The target is the IS66 family insertion sequence element accessory protein TnpB.

Target sequence: MILSSAIRAYVYAEAVDMRKSIDALGQIVAMSMGLNPLSGHVFVFIARRRDKAKLLVWDRHGFWVLYKRLERGRFADPARLAGNGIAMSELVAWLDGIDLSRVKRLPAVTASMVA

Starting minibinder: DDFLEFFPELLDILASSDSEVELISAKEDDDFREFEFRLTNKKTGIRSILRIIYFDRSGRDFKFED

A model of the two together, with the target as the first chain:
């Protein structure tokens, strides 16, 4: 179901307090995003420090809440993903991509020396 | 059980294939189930906390503004 090509992920561009209830998150979907929180699509919310994300998806009789918190680093700026939704594969890639800009980077060493 | 089938797909959304997954806790109440995991990326060592939570809302009316 979630990996279906008909299911989209919609990213909310503004930061959200991760302590909001599922009802409050559903209100954001309905009132601020203009979308149906019961649609079966995935709705994505990101903390101000971009170290935490919550995904909200309705499935038959309940909500799934998927939460990820990074020990260090942060998710990329969600503003670039906002709009008509993205494919689930793009969401998975975004959740796996960690911005380490405030941490020492070794891009040439890691990519060329290990490969 | 739809939960067992659906749960692995949800975990794949949150965890990369290169991560070790350790169950930290599992909780269940009348209308929710919650699983908490620690992920350790095998290549970078970066750790994350995951929660996968289901809230059963079958006995409730949901109304949001049109």
């Amino acid at each position: 179901m979630i990996l279906s090509s008909a299911i989209r992920a919609y990213v909310y561009a503004e930061a959200v307090d991760m302590r909001k209830s599922i009802d409050a998150l559903g209100q954001i979907v309905a009132m601020s995003m203009g979308l149906n929180p019961l649609s079966g699509h995935v709705f994505v919310f990101i903390a101000r420090r971009r170290d935490k994300a919550k995904l909200l998806v309705w499935d038959r009789h309940g909500f799934w809440v998927l939460y990820k918190r990074l020990e260090r680093g942060r998710f990329a700026d969600p503003a670039r993903l906002a709009g008509n939704g993205i494919a689930m594969s793009e969401l998975v890639a975004w959740l796996d991509g960690i911005d380490l800009s405030r941490v020492k980077r070794l891009p040439a060493v890691t990519a060329s020396m290990v490969a | 059980d739809d939960f067992l089938e659906f749960f692995p797909e949800l975990l794949d959304i949150l965890a990369s294939s290169d991560s070790e997954v350790e169950l930290i806790s599992a909780k269940e109440d009348d209308d929710f189930r919650e699983f908490e995991f620690r992920l350790t990326n095998k290549k970078t060592g970066i750790r994350s906390i995951l929660r996968i939570i289901y809230f059963d809302r079958s006995g409730r009316d949901f109304k949001f503004e049109d």

All structures and outcomes here are computed, with each effect judged by comparing predicted interfaces rather than by measurement.

The first mutant changes R to F at position 51 and Y to L at position 54, both in the binder's third strand, and is a poorer predicted binder than the starting design. F51 keeps the backbone hydrogen bond and packing with target Y67, and L54 still meets target G62 and W64, but binder I52 loses target L66. A leucine may cover this surface less well than a flat ring, though either mutation could be responsible. The starting design remains the incumbent, the best design so far.

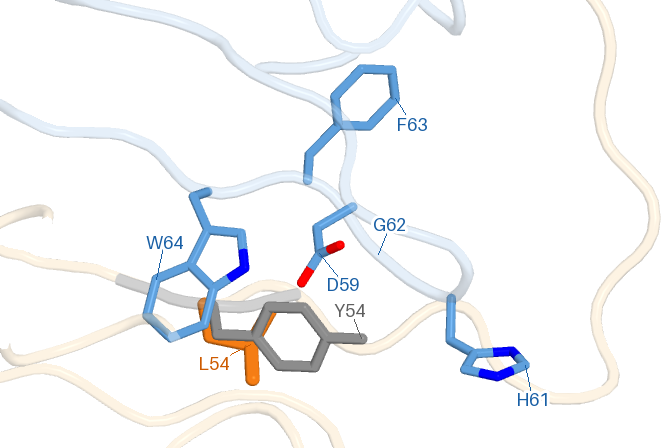
Y to L at position 54 near target G62 and W64, with the old side chain gray, the new one orange and target residues blue. In every panel, a dashed line is a polar contact in that particular model; the text counts only contacts that most of the models share.

Changing D to I at helix position 12, S to Q at strand position 48 and S to Y at loop position 58 gives a mutant that scores far below the incumbent. Q48 trades the serine's packing against target K68 for a hydrogen bond, Y58 adds packing against target H61, and I12 makes no lasting contact. These modest shifts do not explain so large a drop.

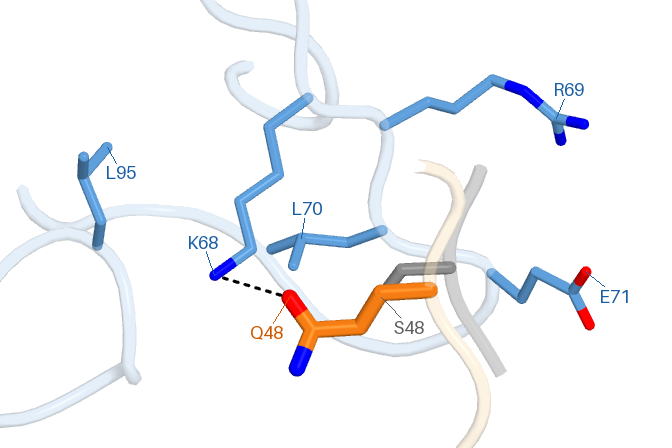
S to Q at position 48, with target K68, L70 and their neighbors.

With E to F at helix position 9 and Y to I at position 54, the design is a poorer predicted binder. F9 finds hydrophobic partners in target L3 and M88, but I54 holds W64 without reaching G62. Nearby, binder R57 loses its salt bridge to target D23 and its contact with W58, suggesting that the ring at 54 helps position the following loop.

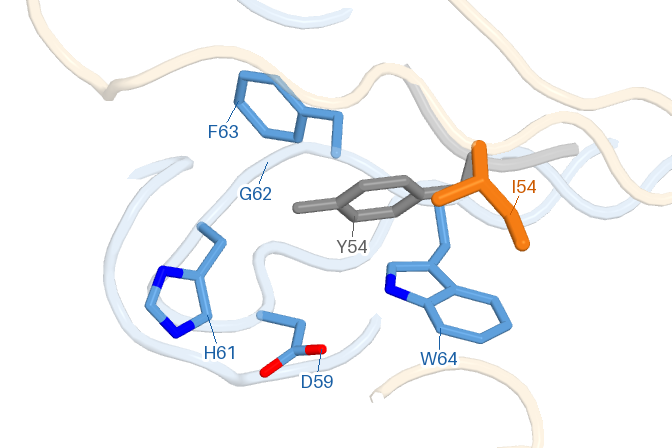
Y to I at position 54, beside target G62 and W64.

A mutant carrying I to W at strand position 49 and Y to M at position 54 scores below the incumbent. W49 keeps its hold on target R69 and adds packing and a hydrogen bond with E71. M54, however, misses target G62, and the salt bridge from binder R57 again disappears. Any benefit of the tryptophan may be masked by removal of the tyrosine.

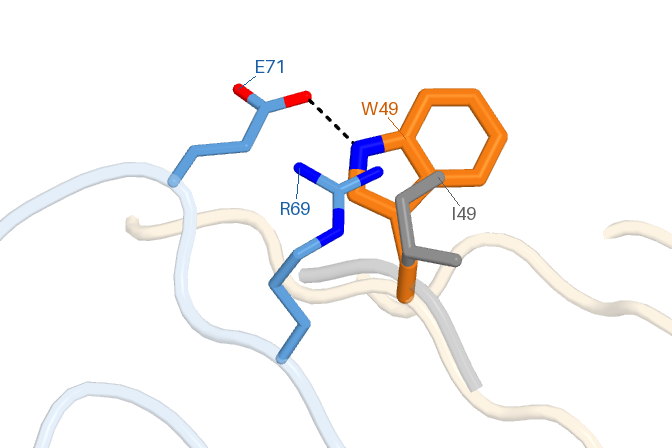
I to W at position 49, with target R69 and E71.

Three third-strand mutations, I to G at position 46, F to M at position 55 and D to T at position 56, leave the design scoring about level with the incumbent, which stays. G46 gives up target L100, while M55 loses V65 but retains I22 and the backbone bond to F63. T56 is as peripheral as the aspartate was. The lost packing seems dispensable, or is offset by a new hydrogen bond from binder Y54 to target D59.

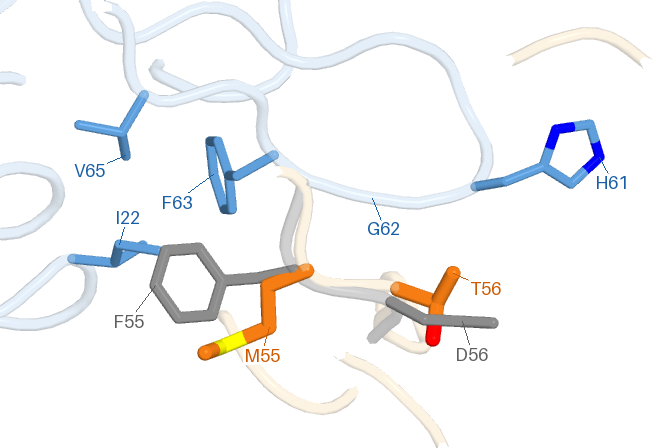
F to M at position 55 and D to T at position 56, with target I22, F63 and V65.

Next come F to K at helix position 6, I to R at position 46 and L to Y at strand position 50. This mutant is a far poorer predicted binder. F6 lay against target M1, I2, D59 and W64, whereas K6 has no stable partner, and R46 loses L100. Although Y50 hydrogen-bonds to target K68, the binder shifts and its backbone bond to target E71 breaks. Placing a charge on a largely hydrophobic patch is one plausible cause.

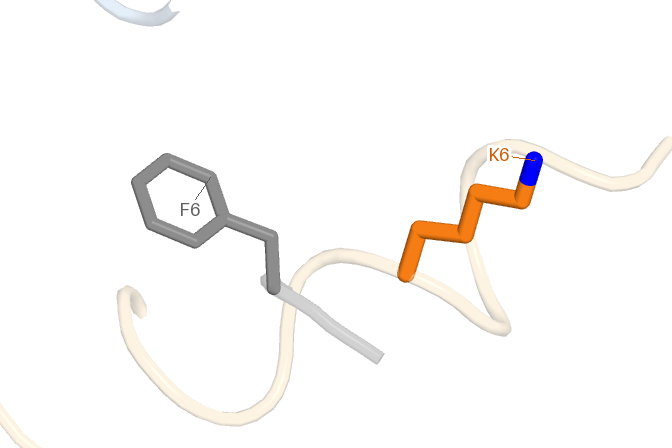
F to K at position 6, with the old binder overlaid on the new pose and no target residue near enough to draw.

Pairing R to I at position 51 with Y to A at position 54 yields a poorer predicted binder. I51 preserves the contacts with target Y67, but little A54 reaches only W64, and binder R57 lets go of target D23, W58 and G62. Every nonaromatic replacement at 54 has now accompanied a decline, which implicates the ring even though none was tested alone.

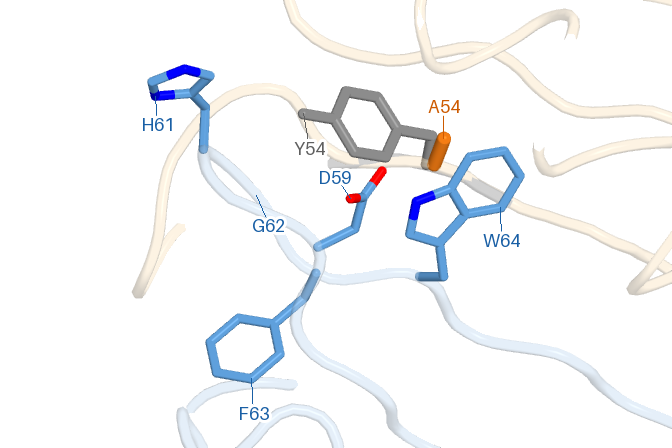
Y to A at position 54, near target G62 and W64.

In the helix, F to L at position 7 and L to F at position 10 produce a better predicted binder. Position 7 has no regular target contact in either form. F10 meets the same target residues as the leucine, I2, W64 and L66, and its larger ring may fill that hydrophobic site more fully. Binder S16 gains a hydrogen bond to target D96, while binder D2 loses its salt bridge to R60. Both mutations are carried forward in the new incumbent.

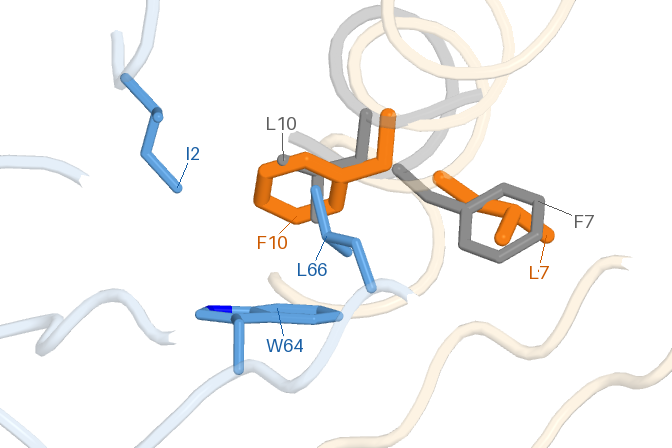
L to F at position 10 and F to L at position 7, with target I2, W64 and L66.

The mutant with I to W at helix position 13, I to F at position 46 and R to Y at strand position 47 scores far below this incumbent. I13 nestled among target L3, M88 and V92, but W13 keeps only V92. F46 leans on target R72, and Y47 loses the backbone bond to E71. The binder moves, separating its F10 from target W64 and its L14 from L66, perhaps because tryptophan is too bulky for the site.

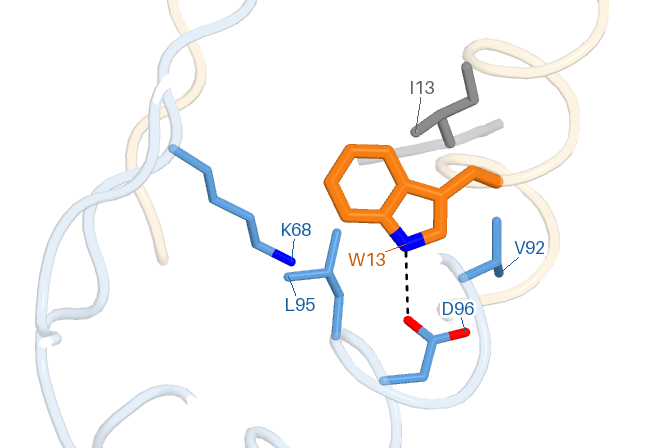
I to W at position 13, with the old binder overlaid on the new pose and target K68, V92, L95 and D96 shown.

Combining F to T at position 6, I to R at position 46 and Y to F at position 54 makes no appreciable difference to predicted binding, and the incumbent stands. T6 still touches target W64, and R46 has no settled partner. F54 forfeits the tyrosine's hydrogen bonds to the target backbone but lies along H61 through W64. The ring thus appears to matter more than its hydroxyl, and position 6 need not be aromatic here.

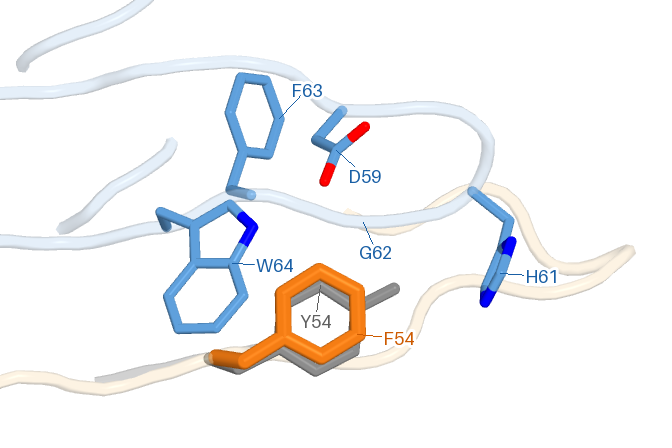
Y to F at position 54, alongside target H61, G62, F63 and W64.

When I to G at strand position 53 and Y to F at position 54 join F to I at loop position 62, the mutant scores above the incumbent. G53 keeps the backbone bond to target V65, and F54 covers H61 through W64 in place of the tyrosine's hydrogen bonds. I62 retains target W58 while exchanging F63 for L38, and binder D2 regains its salt bridge to R60. Since F54 also appeared in a neutral mutant, the gain may come from 53 or 62. All three mutations pass into the new incumbent.

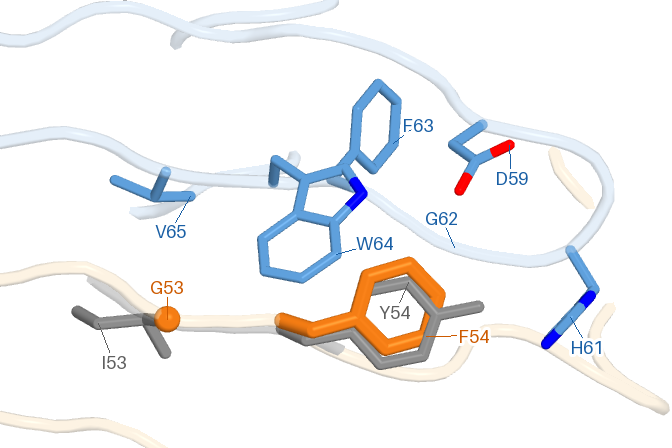
Y to F at position 54 and I to G at position 53, with target H61 through V65.

A poorer predicted binder results from I to L at position 13, N to S at position 41 in the second strand and I to Q at position 46. L13 adds target L91 and L95 to the isoleucine's partners. Q46 swaps hydrophobic contact with target I98 and L100 for a hydrogen bond to the R72 backbone. Position 41 stays off the interface, and the contacts offer no clear cause for the decline.

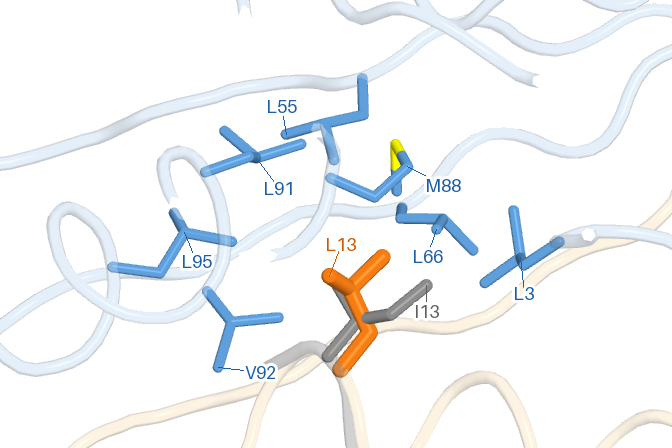
I to L at position 13, among target L3, M88, L91, V92 and L95.

With F to W at position 10 and F to Y at position 54, the mutant scores on a par with the incumbent and is not adopted. W10 keeps target W64 and L66 and reaches V57 instead of I2 and L3. Y54 adds hydrogen bonds around target D59, H61 and G62 for no net gain, consistent with ring packing being the main requirement.

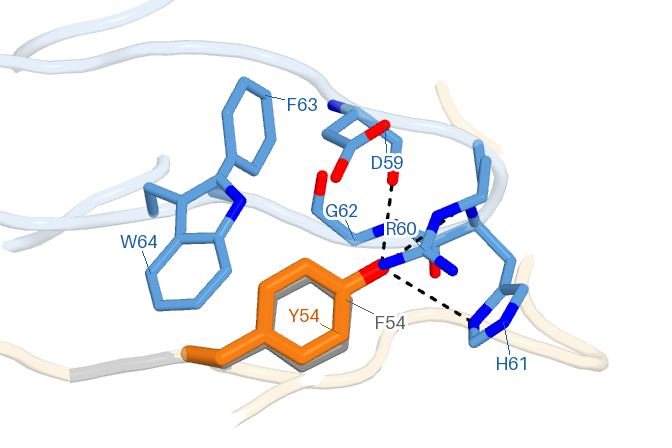
F to Y at position 54, with target D59 through W64.

In the binder's tail, K to T at position 63 and F to I at position 64 make a poorer predicted binder. F64 rested against target D23, G26, Q27, P37 and F63, with a backbone hydrogen bond to Q27. I64 merely grazes D23, as does T63, which replaces a lysine without firm contacts. The likeliest cost is the loss of a broad ring that anchored the tail.

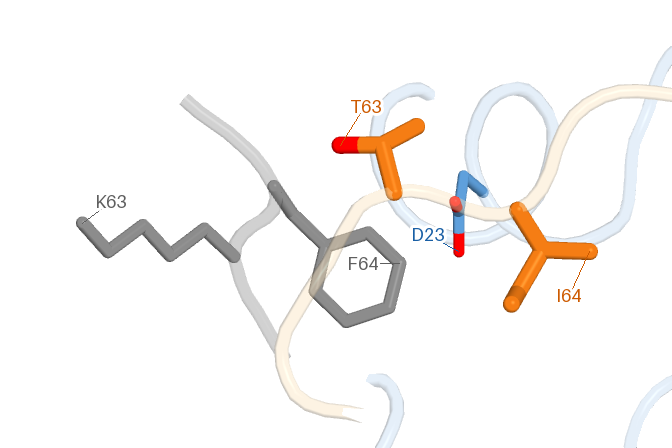
F to I at position 64 and K to T at position 63 near target D23, with the old binder overlaid on the new pose.

I to L at position 13 and I to Q at position 46 return, now with F to V at position 55, and the mutant scores about even with the incumbent, which is retained. L13 and Q46 make the same contacts as before. V55 loses target V65 but keeps I22 and the backbone bond to F63, so a smaller hydrophobic residue seems adequate. The earlier decline with L13 and Q46 may have involved S41, unless V55 compensates here.

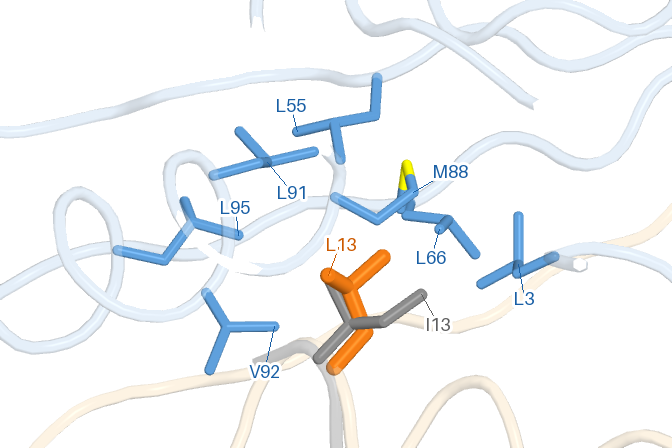
I to L at position 13, surrounded by target L3, M88, L91, V92 and L95.

Mutating D to N at position 2 and F to Y at position 3 in the helix, along with D to E at terminal position 66, takes the design below the incumbent's score. Y3 still contacts target W64, and E66 only brushes M31. Neutral N2 cannot form the salt bridge to target R60, a plausible cost, although an earlier mutant improved despite losing that bridge.

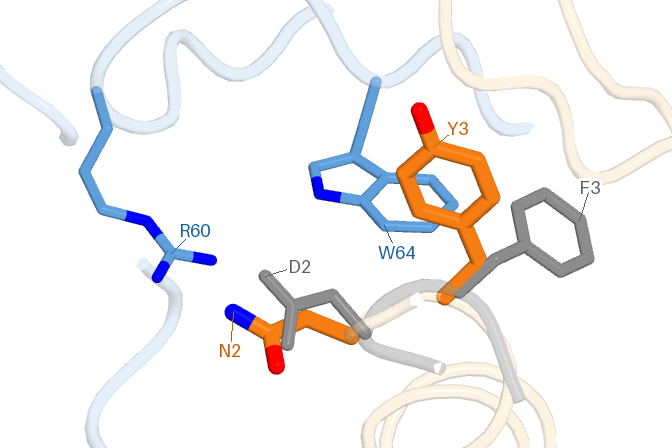
F to Y at position 3 and D to N at position 2, with target R60 and W64.

The third-strand mutations R to K at position 47, I to L at position 52 and D to N at position 56 give a poorer predicted binder. K47 preserves the contacts with target E71, and N56 remains marginal. L52 keeps target L66 but loses W64, while binder F54 loses H61. Isoleucine, branched close to the backbone, may suit both the strand and this surface better.

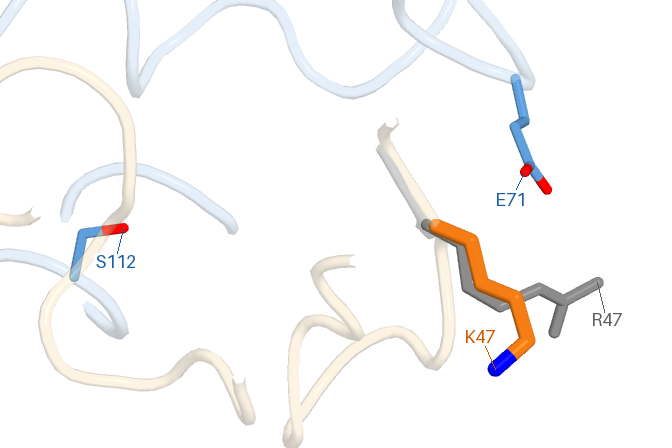
R to K at position 47, with target E71 and S112.

A mutant bearing F to D at position 10, R to F at position 51 and F to W at position 54 is a far poorer predicted binder. D10 abandons target I2, W64 and L66, and binder F3 also parts from W64. F51 keeps target Y67, while W54 loses F63. A carboxylate in a site that has accepted L, F and W is the leading suspect, since burying charge is costly.

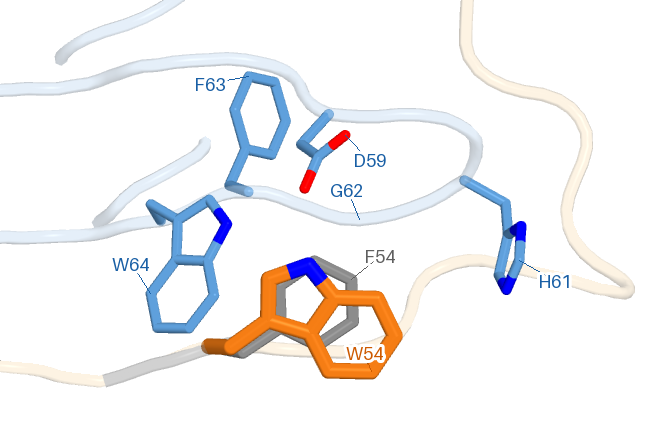
F to W at position 54, near target H61, G62, F63 and W64.

With R to E at position 51 and G to M at position 53, the mutant scores below the incumbent. E51 turns a like-charge encounter with target R69 into a salt bridge, and M53 adds packing against V65, while binder L50 loses K68. The contacts look mostly favorable and do not account for the result.

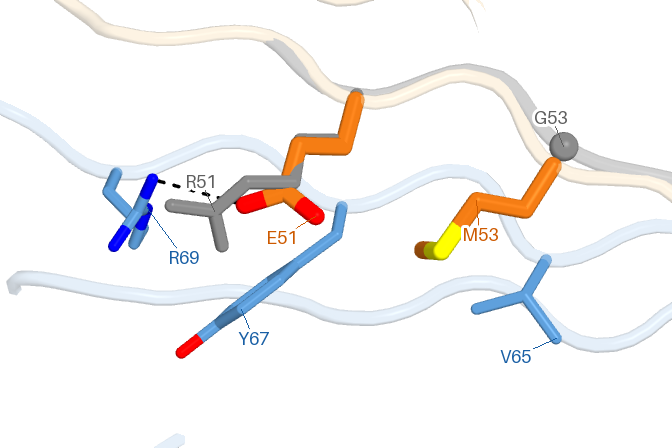
R to E at position 51 and G to M at position 53, with target V65, Y67 and R69.

The incumbent is therefore the best design overall, a far better predicted binder than the start, with a confidently modelled interface. It carries L7, F10, G53, F54 and I62.

Final sequence: DDFLEFLPEFLDILASSDSEVELISAKEDDDFREFEFRLTNKKTGIRSILRIGFFDRSGRDIKFED

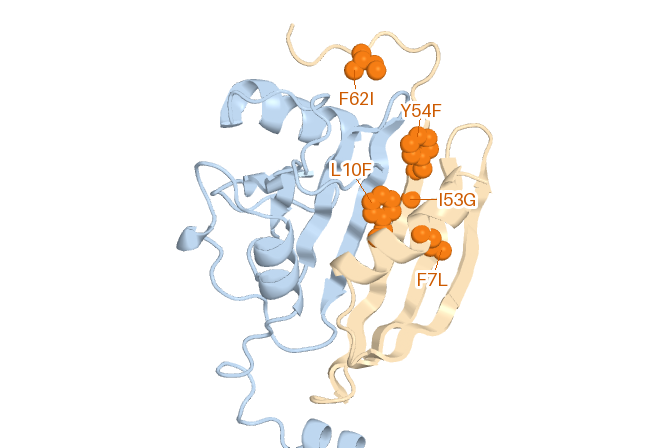
The final complex, with the target pale blue, the binder pale orange and side chains that differ from the start as orange spheres.

The predictions favor a binder whose strand, at positions 47 to 55, pairs through its backbone with the target from F63 to E71, while a helix covers the hydrophobic surface around target W64 and L66. On the helix they favor a large hydrophobic residue at 10, F or W, and an aliphatic one at 13 facing target M88 and V92. On the strand they favor F or Y at 54 and probably I at 52, while 55 accepts smaller hydrophobic residues and 46 is permissive. The tail appears to need its ring at 64. G53 and I62 are favored as part of a set, and the salt bridges from binder D2 and R57 to target R60 and D23 seem worth keeping.

Although these mutations were never tested singly, the predictions argue against charge at 6 or 10, great bulk at 13 and nonaromatic residues at 54. Every mutant that replaced R51 also scored lower, and added hydrogen bonds or salt bridges did not reliably improve predicted binding.